Side-chain replacements in an antibody Fv directed at an RNA-binding S4 domain protein

The target was an RNA-binding S4 domain protein, modelled with the sequence: MIKFKLEGEFIPLIQLLKATALVQSGGEAQTVVEDGLVKYNGTVDYRKRLKVRVGDVIDFMGQKITVI

The starting binder was an antibody Fv with these heavy and light variable domains: VH: QVQLVQSGAEVKKPGSSVKVSCKASGGKLRNHEISWVRQAPGQGLEYLGEVFVAYNVTNYNKKFKGRVTITADKSTSTAYMELSSLRSEDTAVYYCARDSDKDPDSFVIFDYWGQGTMVTVSS VL: DVVMTQSPLSLPVTLGQPASISCRSSQSFLDRNGDTYLNWFQQRPGQSPRRLIYKVSDRDSGVPDRFSGSGSGTDFTLKISRVEAEDVGVYYCMQAFGQTDTFGQGTKLEIK

Structure prediction before any mutation:
């Protein structure tokens, strides 16, 4: 369980994956999103620039990020 | 109204590096992405990469393989693009651009553009 | 990387006549959430690019309604219903789906 403190209104999905070190590169972040390996609040999401906000839960292959 | 003001033109020798700045006025960069593209003389647009300013988190066009470094300083509302190991084919106008708030669910990039910075690489 | 191919590369048009610019991608874009991130830009002589259209067909603020975008899959089109002198410039399509955002090579619009 990763808790990510959001200091603004939102962060793009692929930047969140990199900022939490779940992926090592932008290419990897994009690939995992395109392959459907990321869930946004329980539902698979394919948008690399999805706006993620406080209260959202991101799940990458069982690894959860709670945005606070 | 957001304006992006870039640093001035540069003349560089092959093998050196260049660092171009992009400062926002009339708006903030904190919760925004700054993207960088270039345009060689008489050529089209080529994407270099981007930074999400709040956390200095970046994405790069892998074609440049580590030659491009993009950073941001949220306290000064300024983003930077550094291109290393310069070659003559890197001669181009370099643009920064910011996303817009046109879509509630996703970032839409390249809405606000800087004026461009000419970088000339010659021996 | 996704290659974007524009046609024609040079487009001379009589003032007041329609213009059409084609953009084709090397890969079909799959937007399983219903959106296709295909944009159109205009670059007037000596100026920075300006976004005209985002998400295939959505006009940016201040863009005249004579500009329209359409398409899906691999084939996209920008249309100008009646070309005006201020429309002179180079037009680019851009995709924002792949690992690297890529532009078409540009279409230069000129008044005959």
């Amino acid at each position: 369980m990763i808790k990510f403190k959001l200091e603004g209104e939102f962060i793009p999905l692929i930047q969140l994956l990199k900022a939490t070190a779940l992926v090592q590169s932008g290419g990897e972040a994009q690939t995992v999103v395109e392959d459907g390996l990321v869930k946004y609040n329980g539902t698979v999401d394919y948008r690399k620039r999805l706006k993620v906000r406080v209260g959202d839960v991101i799940d990458f292959m069982g690894q959860k990020i709670t945005v606070i | 109204q957001v304006q992006l003001v870039q640093s001035g033109a540069e003349v560089k020798k092959p093998g050196s590096s260049v660092k171009v700045s992009c400062k926002a006025s009339g708006g903030k960069l904190r919760n925004h992405e700054i993207s960088w593209v270039r345009q060689a003389p008489g050529q089209g647009l080529e994407y270099l990469g981007e930074v999400f300013v709040a956390y200095n988190v970046t994405n790069y066009n892998k074609k440049f393989k580590g030659r491009v470094t993009i950073t941001a300083d949220k306290s000064t509302s300024t983003a930077y693009m550094e291109l290393s190991s310069l070659r003559s084919e890197d001669t181009a106008v370099y643009y920064c651009a910011r996303d817009s708030d046109k879509d509630p669910d996703s970032f839409v990039i390249f809405d606000y553009w800087g004026q461009g910075t000419m970088v000339t690489v010659s021996s | 990387d996704v290659v974007m191919t524009q046609s024609p590369l040079s487009l001379p048009v009589t003032l007041g006549q329609p213009a059409s610019i084609s953009c084709r991608s090397s890969q079909s874009f799959l937007d399983r959430n219903g959106d296709t991130y295909l944009n159109w830009f205009q670059q007037r002589p000596g100026q920075s690019p300006r976004r005209l259209i985002y998400k295939v067909s959505d006009r940016d603020s201040g863009v005249p309604d004579r500009f329209s975008g359409s398409g899906s899959g691999t084939d996209f089109t920008l249309k100008i219903s009646r070309v005006e002198a201020e429309d002179v410039g180079v037009y680019y399509c851009m995709q924002a789906f792949g690992q690297t955002d890529t532009f078409g090579q540009g279409t230069k619009l000129e008044i005959k």

Numbering is sequential along each chain; binder residues are marked heavy or light, and unmarked residues belong to the target. The site comprised a largely nonpolar patch (F4, L6, F10, I11 and P12), helical positions including Q15, K18 and Q30, and a loop from V44 to R53 rich in basic side chains. All structures and binding effects were computed, and would have to be confirmed by experiment. Each candidate was made from, and compared with, the best design up to that point, termed the working design.

1. Heavy T58Y, in CDR-H2, was predicted to lower affinity. The threonine had hydrogen-bonded to target K18 through its backbone, whereas the tyrosine candidate could not be placed reliably. The ring may have been too bulky for this position, and threonine was kept.

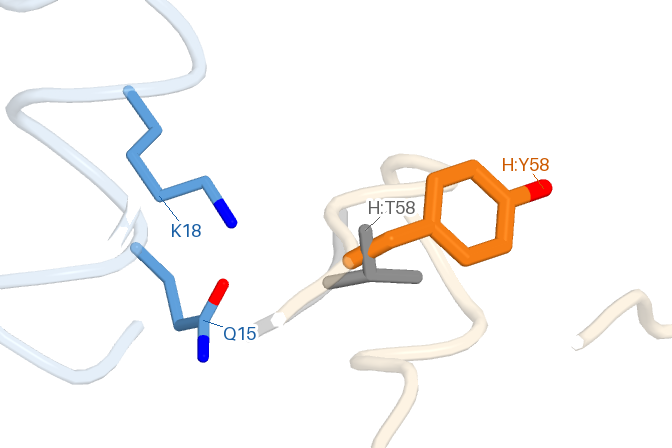
Heavy T58Y beside target Q15 and K18, with the old side chain in gray, the new one in orange and target residues in blue. Dashes in these pictures mark polar contacts in a single prediction; the text goes by what most predictions agree on, which may be fewer bonds.

2. Adding heavy Y55F was expected to make binding no different. Phenylalanine preserved the CDR-H2 contact with target F4, L6 and I11 and also lay against E7, but lost the hydrogen bonds to the K5 and E7 backbone. This suggested that the ring mattered more than its hydroxyl. Tyrosine was retained.

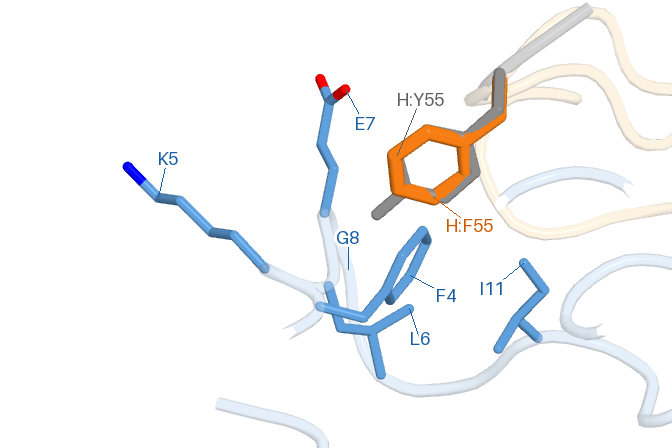
Heavy Y55F among target F4, K5, L6, E7, G8 and I11.

3. Light G98E, in CDR-L3, was computed to be unfavorable for binding and was set aside. The glycine backbone had hydrogen-bonded to target K48, and no dependable model emerged with glutamate. Although an acid might have complemented the lysine, the loop perhaps needed the small size or backbone freedom of glycine.

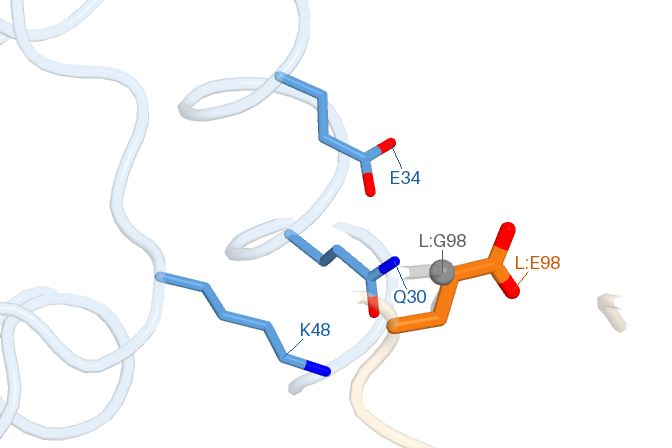
Light G98E with target Q30, E34 and K48.

4. Introduced into the working design, heavy E50K produced a predicted loss in binding. The CDR-H2 glutamate had formed a salt bridge with target R49. The lysine candidate's geometry was uncertain, but reversing the charge plausibly turned attraction into repulsion, and glutamate stayed.

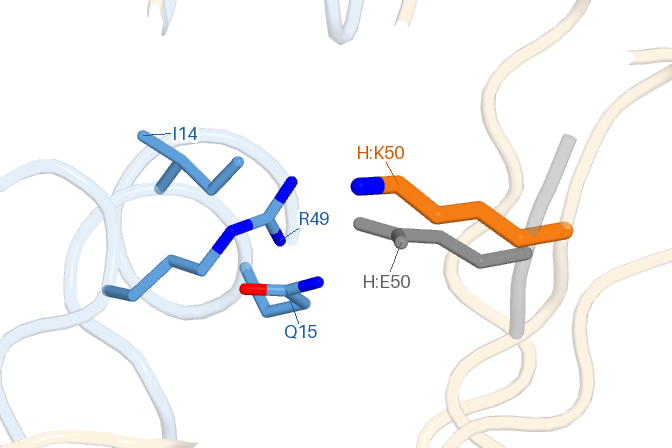
Heavy E50K near target I14, Q15 and R49.

5. Heavy I109V, in CDR-H3, seemed not to matter for modelled binding. Both side chains rested against target R49, so the extra carbon of isoleucine apparently contributed little. The working design was unchanged.

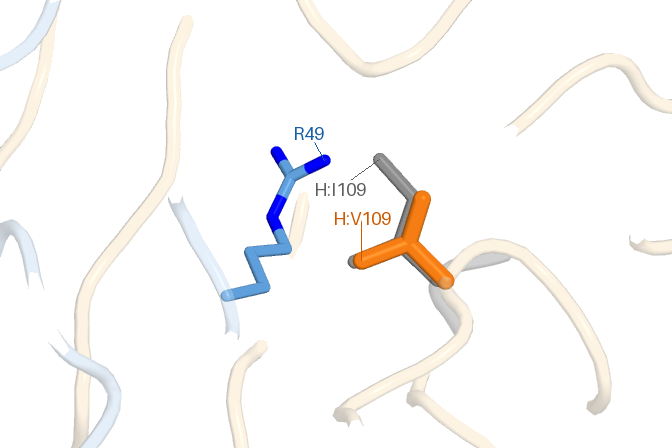
Heavy I109V next to target R49.

6. The heavy R30N candidate was predicted to be just as able to bind the target. The CDR-H1 arginine had hydrogen-bonded to the backbone of target E7, while asparagine made no lasting contact. That bond appeared dispensable, though the replacement was not adopted.

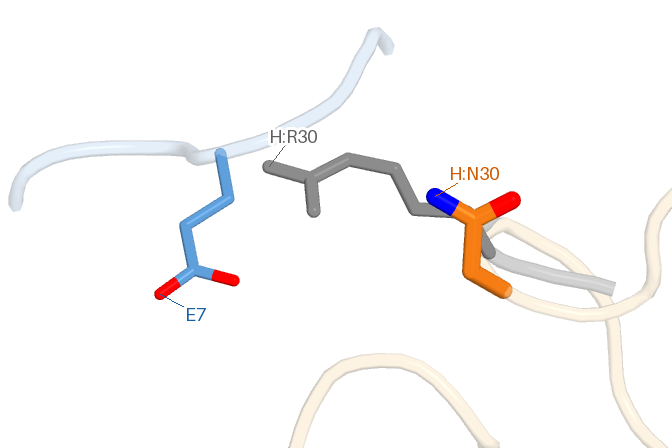
Heavy R30N and target E7.

7. Heavy E33L, in CDR-H1, was predicted to enhance affinity greatly and entered the working design. Glutamate had contacted target P12 and formed a salt bridge with R49; leucine kept only the P12 contact. Elsewhere, heavy E50 gained a hydrogen bond to Q15, and light F97 lost its backbone bond to Q30. A nonpolar side chain probably suited the proline surface better. With heavy E50 and light D101 already pairing with R49, another acid may not have repaid the cost of shedding its water.

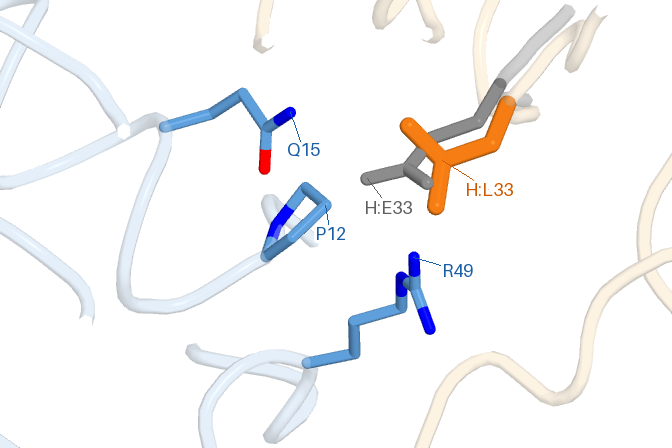
Heavy E33L with target P12, Q15 and R49.

8. Adding light N33E, in CDR-L1, left expected binding about the same. Asparagine had lain against target D45 and R47 and hydrogen-bonded to the Y46 backbone. Glutamate held no persistent contact, and a salt bridge between heavy K74 and E7 also disappeared. The contacts did not explain why these losses were tolerated. Asparagine was kept.

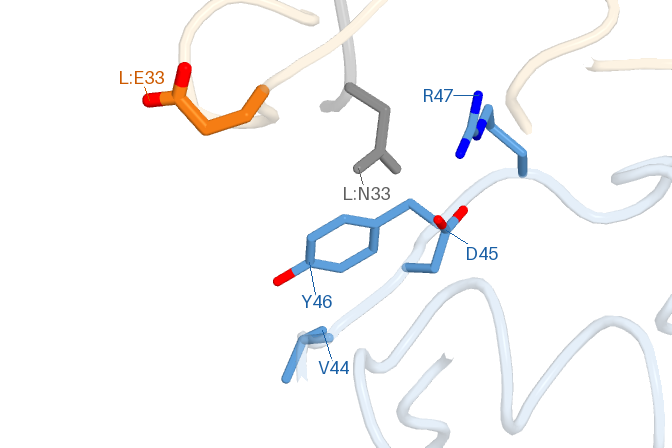
Light N33E alongside target V44, D45, Y46 and R47.

9. Light R32I was computed to be neutral for binding and was not carried forward. Isoleucine met target Y46 as the CDR-L1 arginine had, suggesting that this contact needed no positive charge. The salt bridge from heavy K74 to E7 was again lost without evident cost.

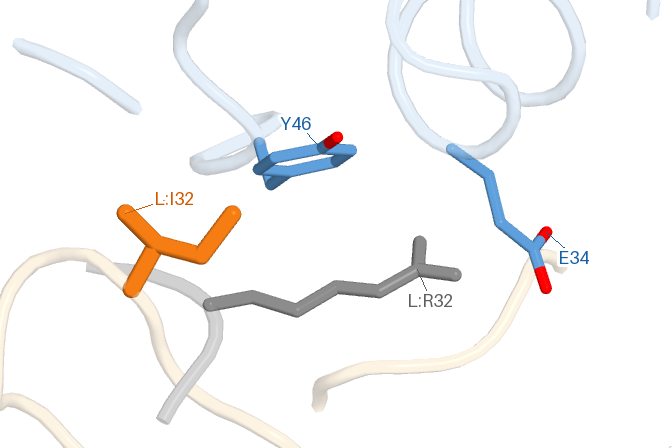
Light R32I near target E34 and Y46.

10. Placed in the working design, heavy F107K produced a large loss in predicted binding and was rejected. The CDR-H3 phenylalanine had nestled among target F10, I11, P12, R49 and K51, with a main-chain hydrogen bond to the R49 backbone. Lysine gave no trustworthy arrangement. It presumably could not replace the ring's broad nonpolar surface, and it would have brought positive charge close to the basic loop.

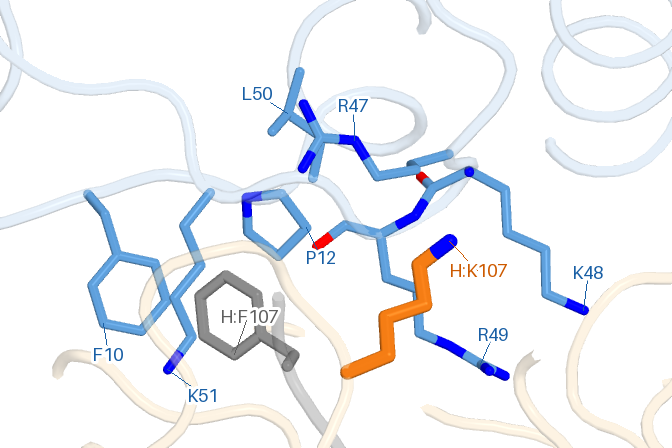
Heavy F107K among target F10, P12 and R47 through K51.

11. Light Q99Y, in CDR-L3, seemed to make no difference to computed binding. Tyrosine kept the contact with target Q30 and the backbone hydrogen bond to E34, lost the bond to the G27 backbone, and bonded to K48 through its own backbone. Heavy T58 also lost a hydrogen bond to K18, and heavy N59 its contact with G26. These changes may have roughly cancelled, and glutamine remained.

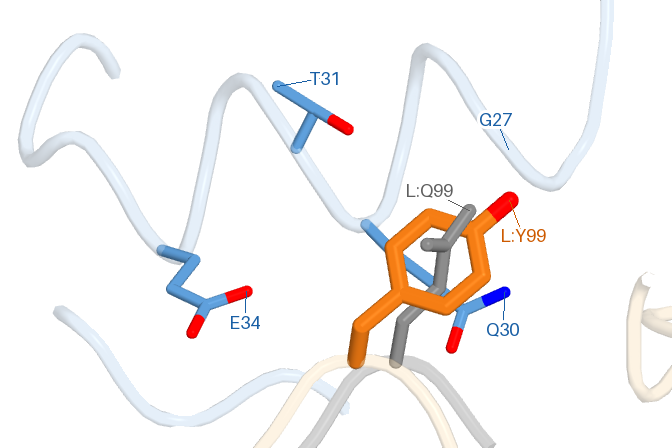
Light Q99Y with target G27, Q30, T31 and E34.

12. The heavy E50Y candidate was predicted to be less able to bind and was dropped. Tyrosine kept the hydrogen bond to target Q15 but gave up the salt bridge with R49. Heavy R30, N31 and T58 gained interactions with E7, F10 and Q15, respectively, while heavy L33, F52 and Y55 lost theirs with P12, Q15 and K5. Together with the lysine result, this pointed to a need for negative charge, although the ring's bulk may also have disturbed its neighbors.

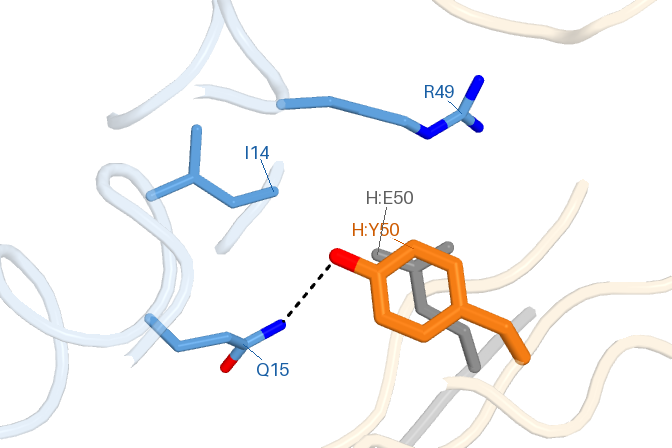
Heavy E50Y beside target I14, Q15 and R49.

13. Light R32L was predicted to preserve affinity. Like arginine and isoleucine, leucine leaned against target Y46, supporting the inference that an aliphatic surface sufficed there. The working design kept arginine.

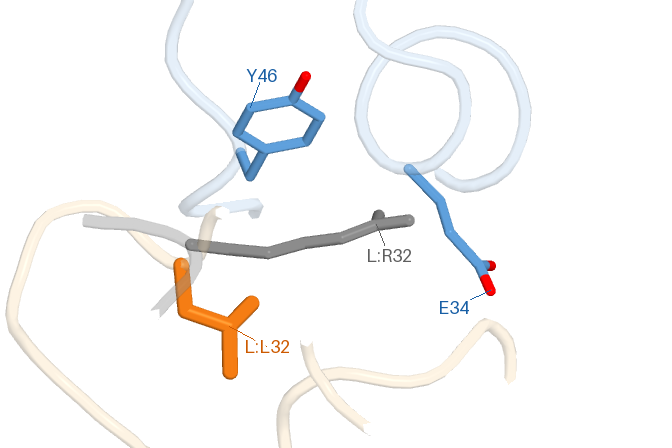
Light R32L with target E34 and Y46.

14. Adding heavy T58D was expected to make binding tighter, and the replacement was carried forward. The backbone hydrogen bond to target K18 persisted, while the side-chain hydrogen bond became a salt bridge. Framework residue heavy Y47 also gained a hydrogen bond to R49. A short acid probably complemented the lysine without the crowding suspected for tyrosine.

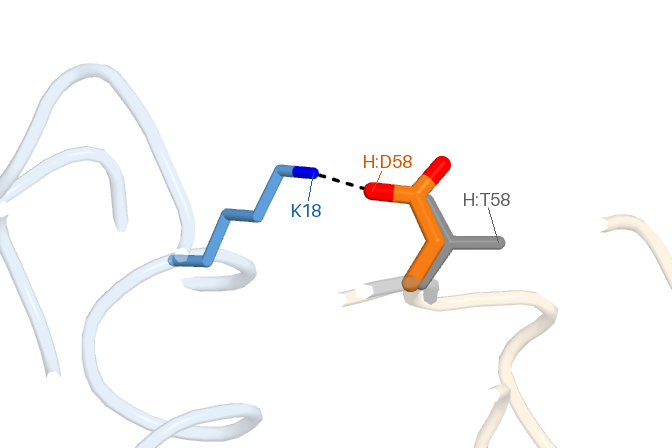
Heavy T58D next to target K18.

15. Light T100D, in CDR-L3, was computed to be favorable for binding and joined the working design. Threonine had only grazed target K48, aspartate made similarly marginal contact with Q30 and K48, and heavy N59 ceased to lie against Q30. These contacts did not account for the gain, although longer-range attraction to the basic loop was a possible cause.

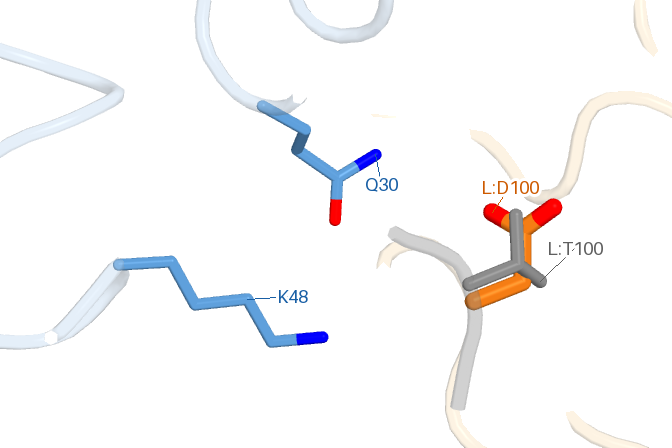
Light T100D near target Q30 and K48.

16. Introduced into the working design, heavy R30S produced no net change in predicted binding and was not retained. By this stage the arginine merely brushed target E7, and serine found no stable partner. As with asparagine, the result suggested that this position contributed little.

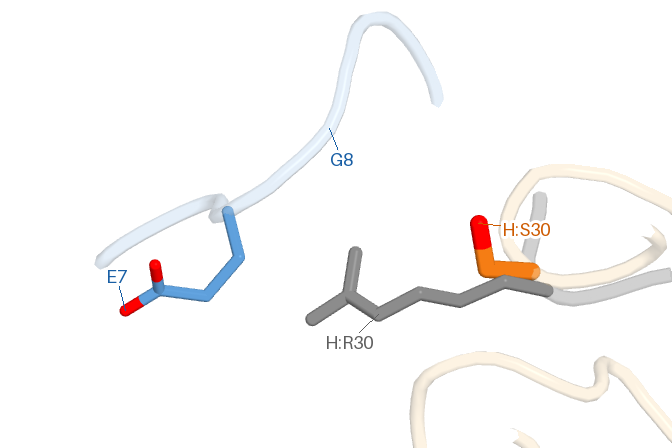
Heavy R30S with target E7 and G8.

17. Heavy L33H seemed to hurt modelled binding severely, so leucine stayed. Leucine had by now settled against both target P12 and R49, whereas histidine contacted only P12. Hydrogen bonds were also lost from heavy Y47 to R49, heavy E50 to Q15, and heavy Y55 to the K5 backbone. Since glutamate and histidine both fared far worse than leucine, the position appeared to favor an aliphatic side chain over a polar one.

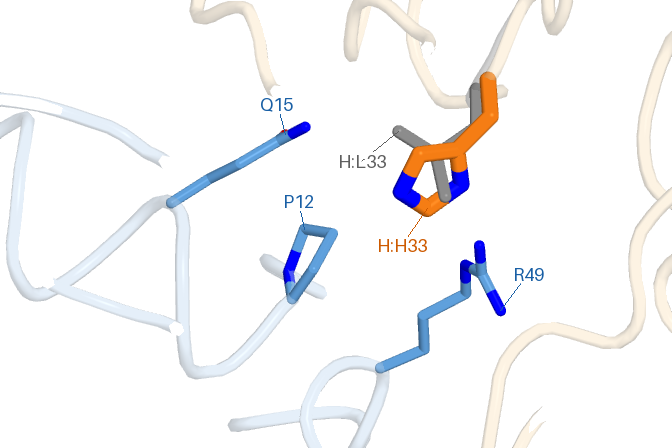
Heavy L33H beside target P12, Q15 and R49.

The best design combined heavy E33L/T58D with light T100D. It had a confidently modelled interface and was predicted to bind far better than the starting Fv. Its sequence was: VH: QVQLVQSGAEVKKPGSSVKVSCKASGGKLRNHLISWVRQAPGQGLEYLGEVFVAYNVDNYNKKFKGRVTITADKSTSTAYMELSSLRSEDTAVYYCARDSDKDPDSFVIFDYWGQGTMVTVSS VL: DVVMTQSPLSLPVTLGQPASISCRSSQSFLDRNGDTYLNWFQQRPGQSPRRLIYKVSDRDSGVPDRFSGSGSGTDFTLKISRVEAEDVGVYYCMQAFGQDDTFGQGTKLEIK

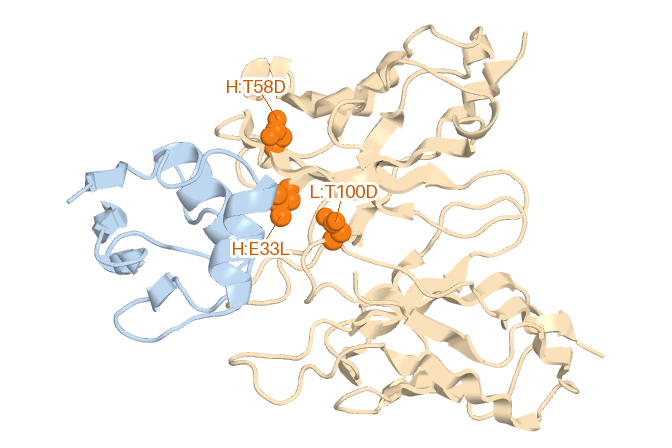
The whole final complex, with the target in pale blue, the binder in pale orange and the side chains of heavy E33L/T58D and light T100D as orange spheres.

Overall, the predictions favored nonpolar contact around target P12, supported by acids facing the nearby basic residues. The largest effects arose at heavy 33, where leucine was preferred, and heavy 107, where phenylalanine spanned the nonpolar patch and the basic loop. Glutamate at heavy 50 paired with R49, aspartate at heavy 58 paired with K18, and aspartate at light 100 was favored near K48 without a salt bridge. Heavy F52 and light D101 fitted the same pattern but were never varied. Either aromatic residue tried served at heavy 55, as did either branched residue at heavy 109, while heavy 30 and light 32, 33 and 99 tolerated the replacements examined.

The predictions disfavored glutamate or histidine at heavy 33, lysine at heavy 107, removal of the acid at heavy 50, and a bulky ring at heavy 58. They also preferred glycine to glutamate at light 98, despite the neighboring K48. Negative charge thus appeared to suit this target only where it had room and left the nonpolar contact around P12 intact.